Reading a minibinder's interface with a TOBE domain protein

The target is a TOBE domain-containing protein from Aggregatibacter actinomycetemcomitans: MFNFIGLSNQLNVNLSAQGVTIDHCEGVFNIQPMPPAELLVQGKALLASRPSEIEFVNQGGIPGIVKRRSYLGEVIDYSVHIGDQELRVQKGRRDPLLNEGESCQIQFTKLHWYPAE

The starting design is a minibinder of 71 residues: QKIDAEKLVDRFEDDPSFFKNIVEIMKKVKSKKEKEKILEEIALILKKRHGENSWRYKAFKNTFPYIMKNQ

Structure prediction before any mutation:
């Protein structure tokens, strides 16, 4: 399913004193920059990031699964599932290639925090 | 009744609603100076237990302006 903000990912997260958690995704994550206080008190938030502002990492990332890989000209567009949620990740041809069905880990190079819906 | 920062941390530090619980307790404290004292005591305990670079300590410190402003 697409939405009008398909140019930007939206990820629902839970916030606590221990860190960030994501439903149906194992782990407690230290995501930076830290959410504003209002969201920490509410205990949930929406994390927004553009597909080009996400990196695949070998350790210390949020676990996911590559569900689809599509070629969009000079970029490779990945559909990555984090628990029940989908993120789009766009990488160039010089970056390592991941295969459909492959487990991965991601980190955000840039993100924005918003109130949960 | 006197608020004991160490007992609050012991009771709530593993509670997912830790920040919310602290906010609610601080609403019952009428003195701005006493609120600041209690919050600083809690922060010191979290720093000592988990380190100054821990999520717990940094996230709690982020709540100070929110707690003081919304009282």

The site runs from a strand-and-loop stretch of the target, Ser16 to Val20, past a loop bearing Asn30, Ile31, Met34 and Pro35, to a helix presenting Ala37, Glu38, Leu40 and Val41. The binder meets it mainly with Phe18, Phe19 and Val23 from helix 2, and Trp55, Arg56, Ala59 and Tyr66 from helix 4.

All structures and binding effects here are computed, and only experiments could confirm them. Each round makes one replacement in the baseline, the best binder so far.

Round 1. Is a colleague right to suspect that Lys20→Tyr weakens binding? Result: Yes, predicted binding is much weaker. In helix 2, both side chains merely graze the target's Val41, so the contacts do not explain the loss.

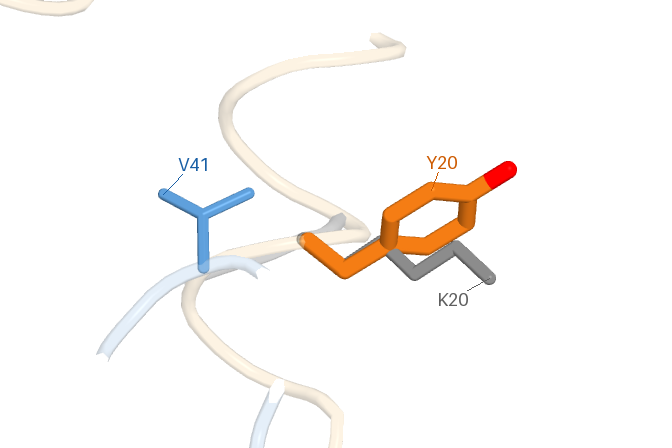
Lys20→Tyr beside target Val41, with the old side chain gray, the new one orange and target residues blue. Each close-up shows one of several predicted models, with close polar atoms joined by dashes; the text follows the consensus of the predictions, so the two can differ.

Round 2. Is Trp55→Phe an improvement on the baseline? Result: No, it is a predicted step backward. The tryptophan lies against the target's Ala17 to Val20, Asn30, Ile31, Met34 and Pro35, and hydrogen-bonds to the backbone of Ser16. Phenylalanine loses that bond and the reach to target Val20, Ile31 and Pro35. New hydrogen bonds from binder Arg56 and Asn62 apparently cannot compensate.

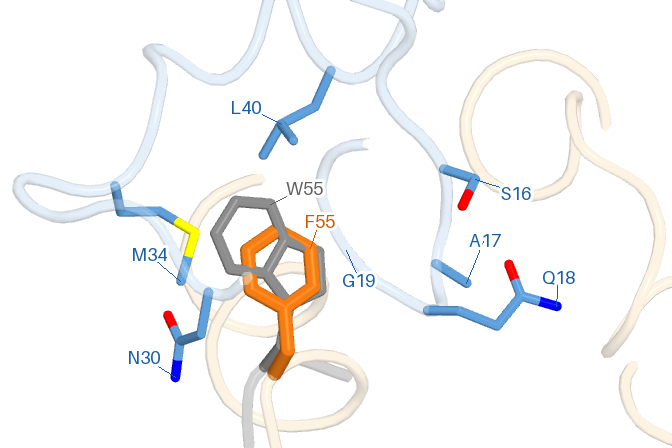
Trp55→Phe among target Ser16 to Gly19, Asn30, Met34 and Leu40.

Round 3. Would Thr63→Phe help or hurt the interaction? Result: It is predicted to hurt. This helix 4 threonine brushes the target's Ala37 and Leu40, whereas phenylalanine rests on Val41. The ring may be too bulky to settle evenly against the target helix.

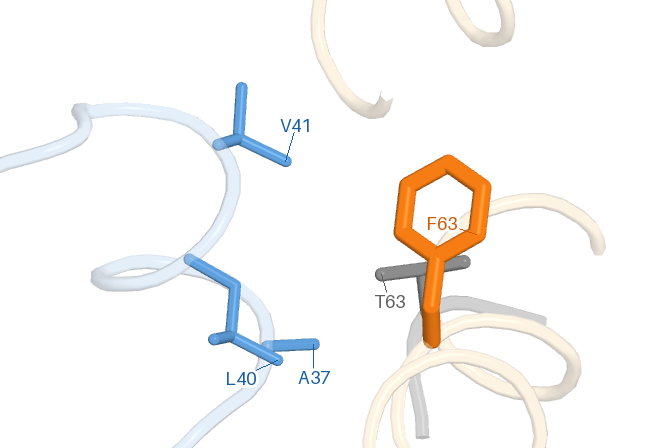
Thr63→Phe opposite target Ala37, Leu40 and Val41.

Round 4. Is it true that Tyr66→His binds more poorly than the baseline? Result: Yes, far more poorly in the prediction. The tyrosine leans on the target's Ala37, Glu38 and Val41, while histidine finds no lasting contact. Its smaller, more polar ring probably covers this helix surface less well.

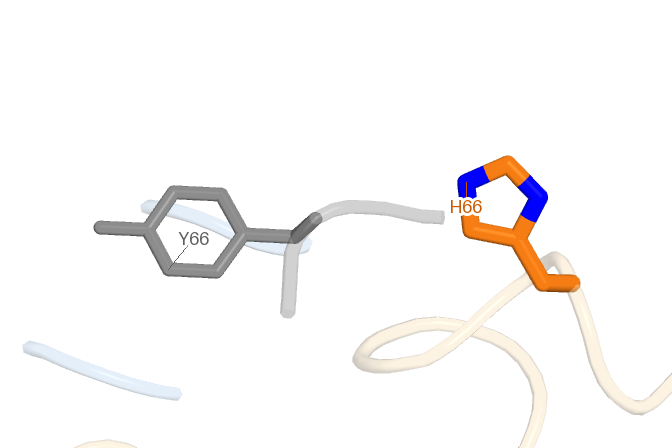
Tyr66→His, with the old binder overlaid on the new pose and no target residue near enough to draw.

Round 5. Does Tyr66→Lys improve on the baseline? Result: No, predicted binding falls sharply. Lysine reaches the same target residues as tyrosine, including the acidic Glu38, so the list of partners does not explain the drop. A flexible chain may be a poor substitute for a broad, rigid ring.

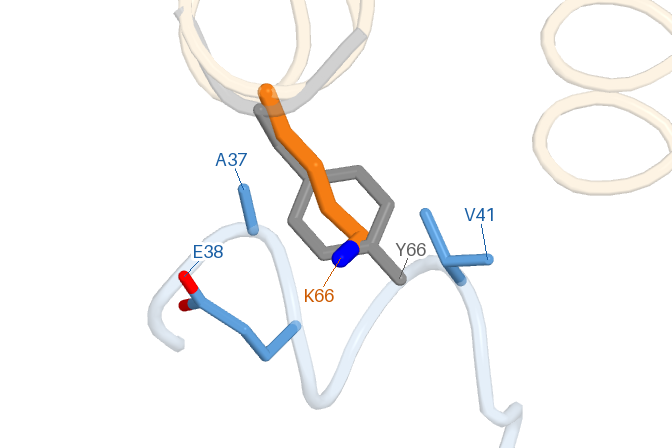
Tyr66→Lys against target Ala37, Glu38 and Val41.

Round 6. Would Trp55→Val help or hurt? Result: It is predicted to hurt badly. Of tryptophan's target partners, valine keeps only Gln18 and Asn30, and the hydrogen bond to Ser16 disappears. A short hydrophobic side chain seems unable to span this part of the site.

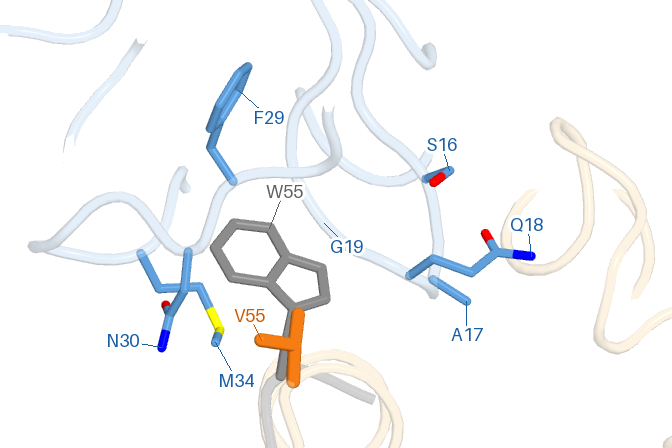
Trp55→Val among target Ser16 to Gly19, Phe29, Asn30 and Met34.

Round 7. Is a colleague right to expect weaker binding from Lys20→Arg? Result: No, predicted binding is comparable. Arginine keeps the positive charge and skims the target's Gln42 as well as Val41. Such glancing contact appears to add little, and the baseline keeps its lysine.

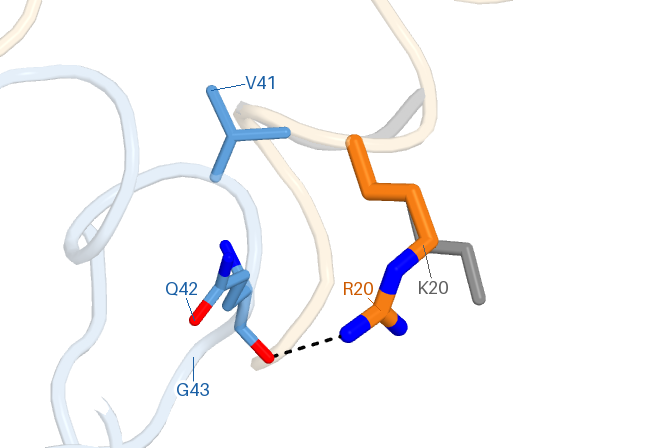
Lys20→Arg near target Val41, Gln42 and Gly43.

Round 8. Is Trp55→Leu an improvement? Result: No, it is a large predicted step backward. Leucine makes only faint contact with the target's Ala17 to Gly19, Asn30 and Met34, and its side chain cannot hydrogen-bond. Binder Phe18 also loses its packing against target Ala17, and binder Ala59 against target Leu40, suggesting that the tryptophan helps seat its neighbors.

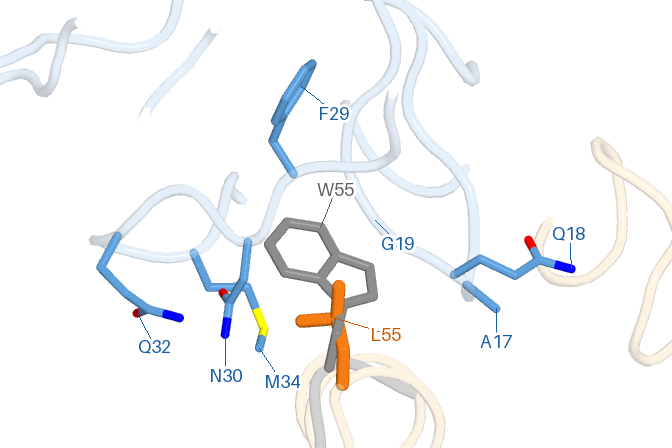
Trp55→Leu among target Ala17 to Gly19, Phe29, Asn30, Gln32 and Met34.

Round 9. Would Thr63→Val help or hurt? Result: It is predicted to help, and Val63 joins the baseline. Where threonine only brushes the target helix, valine sits against Ala37, Leu40 and Val41. Binder Asn62 also gains a hydrogen bond to the backbone of target Pro35. Valine trades threonine's hydroxyl for a methyl while keeping its shape, which plausibly suits this nonpolar patch without the bulk of phenylalanine.

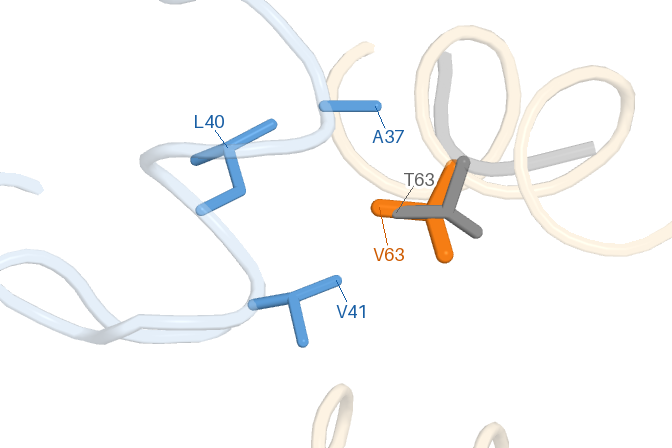
Thr63→Val opposite target Ala37, Leu40 and Val41.

Round 10. Is it true that Trp55→Met binds more poorly than the new baseline? Result: Yes, predicted binding is weaker. Methionine reaches the target's Gln18, Gly19 and Met34 but gives up the rest of tryptophan's footprint, including the Ser16 hydrogen bond. Length and flexibility do not seem to replace a flat double ring.

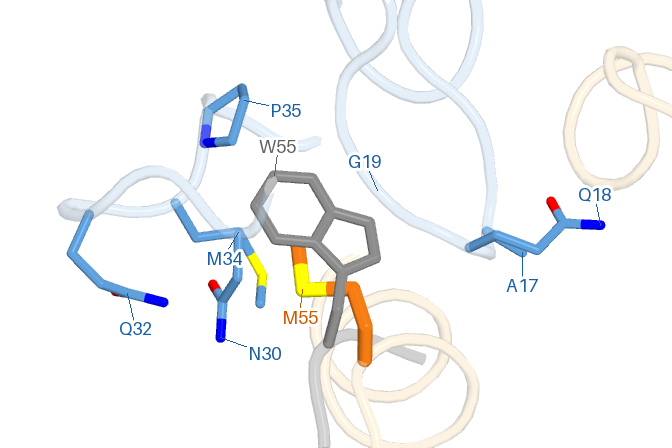
Trp55→Met among target Ala17 to Gly19, Asn30, Gln32, Met34 and Pro35.

Round 11. Does Trp55→Ala improve on the baseline? Result: No, it is a predicted setback. Alanine retains only the target's Gln18, and binder Phe18, Phe19 and Ala59 each lose some packing. The penalty is milder than for valine or leucine, though those face an earlier baseline, so the losses do not simply track side-chain size.

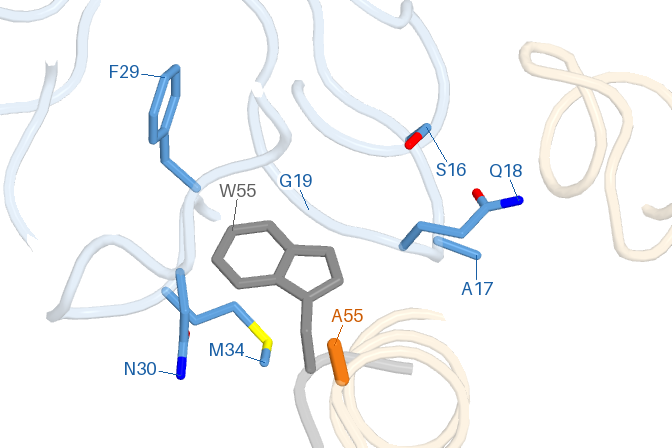
Trp55→Ala among target Ser16 to Gly19, Phe29, Asn30 and Met34.

Round 12. Would Lys58→His help or hurt? Result: Neither, really, according to the prediction. Both side chains at this helix 4 position only graze the target's Met34, which probably leaves little to gain or lose. The binder keeps Lys58.

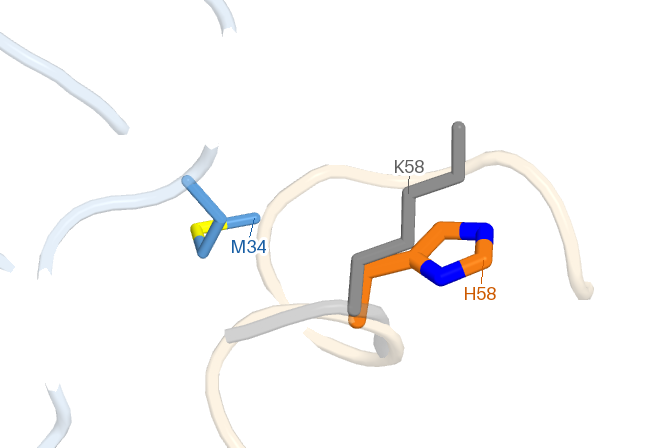
Lys58→His beside target Met34.

Round 13. Is a colleague right to think that Lys20→Asn weakens binding? Result: No, computed binding is about the same. Asparagine sits more snugly against the target's Val41, with no apparent benefit, and is not carried forward. The positive charge here seems dispensable.

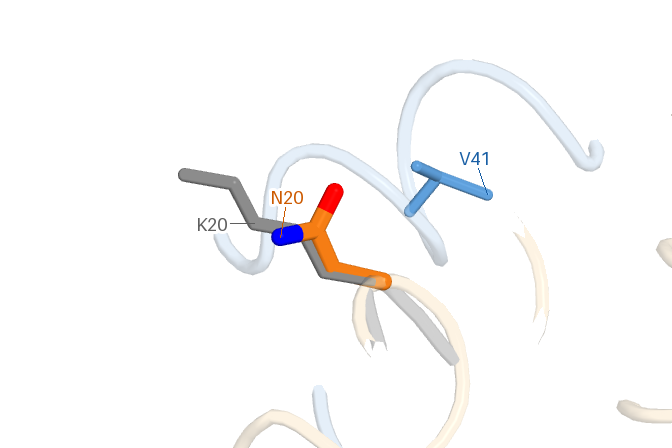
Lys20→Asn beside target Val41.

Round 14. Is Asn62→Leu an improvement? Result: Yes, a predicted improvement, and Leu62 joins Val63 in the baseline. This helix 4 position gives up a hydrogen bond to the backbone of target Pro35 and instead nestles against Met34 and Leu40. Nearby packing shifts too: binder Lys58 takes over from Ala59 against target Met34, and binder Val63 loses its packing with target Ala37. Covering these greasy side chains is probably worth more than a hydrogen bond that must compete with water.

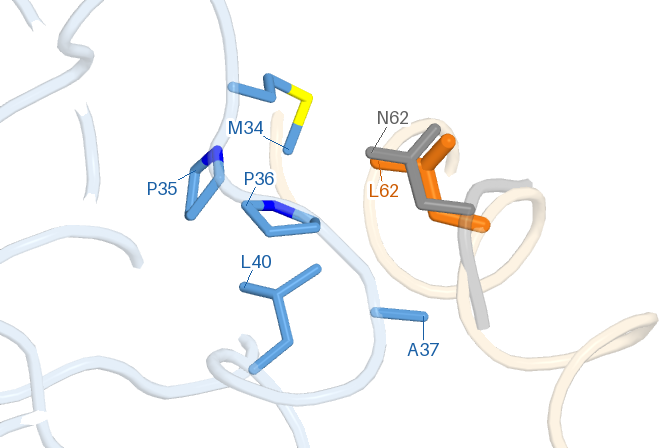
Asn62→Leu near target Met34, Pro35, Pro36, Ala37 and Leu40.

Round 15. Would Trp55→Phe help or hurt on this updated baseline? Result: It is predicted to hurt. Phenylalanine meets the target's Ala17 to Gly19, Met34 and Leu40, but loses Val20, Asn30, Ile31, Pro35 and the Ser16 hydrogen bond. Better packing farther along helix 4 does not appear to make the tryptophan expendable.

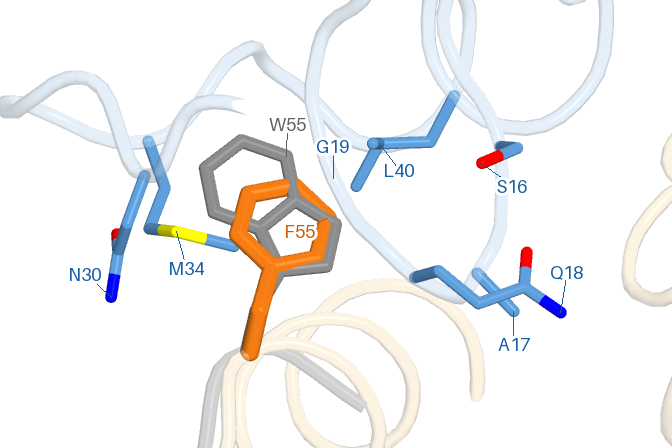
Trp55→Phe among target Ser16 to Gly19, Asn30, Met34 and Leu40.

Round 16. Is it true that Lys20→Arg binds more poorly than the current baseline? Result: No, the two are predicted to bind comparably. Lysine's light touch on target Val41 gives way to a hydrogen bond with the backbone of Gln42. Pinning down a long, flexible side chain may cost about as much as the bond returns, and lysine stays.

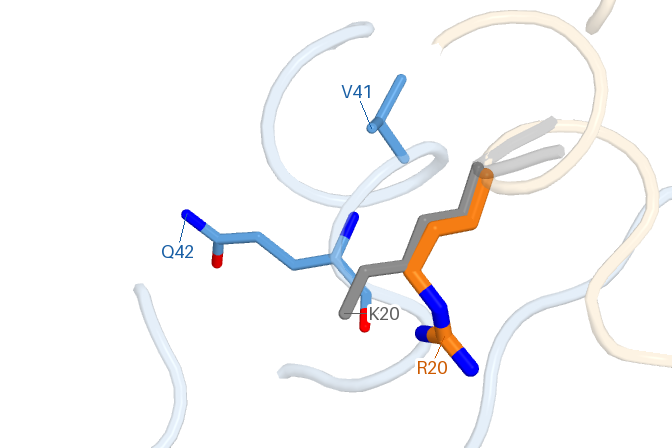
Lys20→Arg near target Val41 and Gln42.

Round 17. Does Asp14→Asn improve on the baseline? Result: No, it is predicted to be on par. This binder loop residue makes a backbone hydrogen bond with the target's Gln18 in both versions, which may be why removing the side chain's charge matters little. The baseline keeps Asp14.

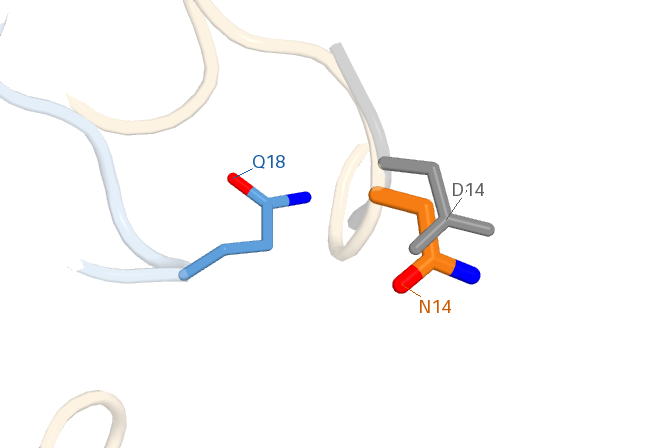
Asp14→Asn beside target Gln18.

Round 18. Would Asn53→Asp help or hurt? Result: Neither, as far as the prediction can tell. Neither residue at this binder loop position stays in contact with the target, so the added negative charge presumably has little to act on. The baseline is unchanged.

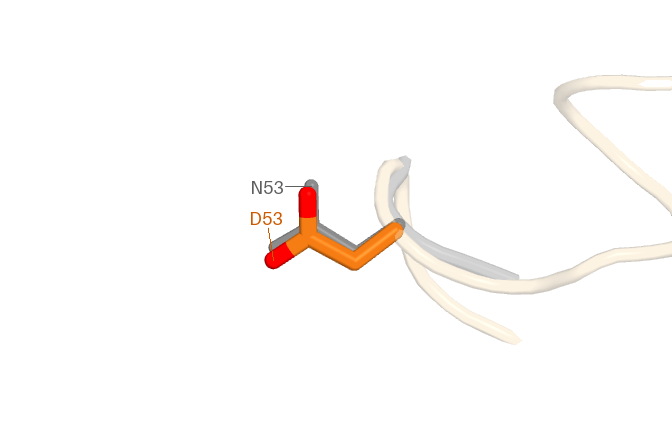
Asn53→Asp, with no target residue near enough to draw.

Round 19. Is a colleague right to suspect that Ala59→His weakens binding? Result: Yes, predicted binding is far weaker. Alanine, a helical turn from the binder's Trp55, rests on target Leu40. Histidine adds target Met34 and Pro35, but Trp55 loses its packing against Met34, and binder Phe19 against target Ser16. The larger, polar ring probably crowds a well-fitted region, so its extra contacts come at its neighbors' expense.

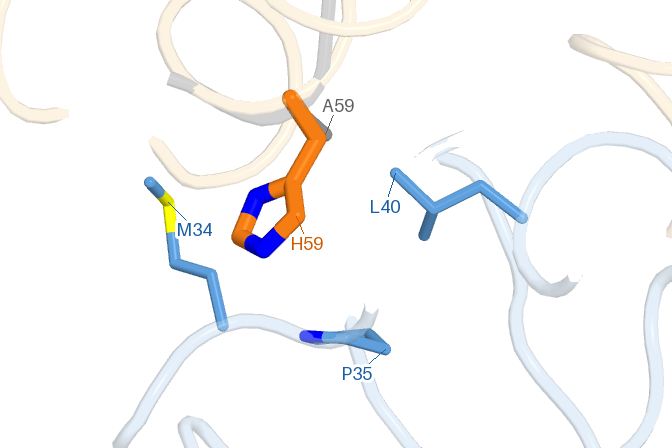
Ala59→His against target Met34, Pro35 and Leu40.

The best design overall carries Thr63→Val/Asn62→Leu, has a confidently modelled interface and is predicted to bind better than the start: QKIDAEKLVDRFEDDPSFFKNIVEIMKKVKSKKEKEKILEEIALILKKRHGENSWRYKAFKLVFPYIMKNQ

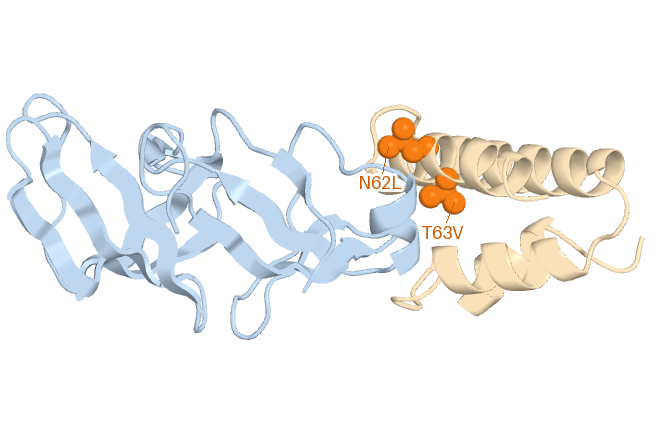
The whole final complex, with the target pale blue, the binder pale orange and the binder's Leu62 and Val63 side chains as orange spheres.

Against this target, the predictions favor a binder whose helix 4 presents large aromatic anchors with compact nonpolar residues between them. Position 55 wants tryptophan, which spreads between the target's loops and hydrogen-bonds to its Ser16 backbone. Position 66 prefers tyrosine against the target helix. Between them, the favored choices are a small alanine at 59, leucine at 62 against target Met34 and Leu40, and valine at 63 against target Leu40 and Val41. The binder's Phe18, Phe19, Val23 and Arg56 also pack at the interface, though no round tests them.

The predictions argue against shrinking either anchor, putting histidine at 59 or phenylalanine at 63, and placing tyrosine at 20. The polar and charged replacements tried at binder positions 14, 20, 53 and 58 make little difference. The predicted gains come from turning polar side chains that face the target's nonpolar patch into hydrophobic ones of about the same size.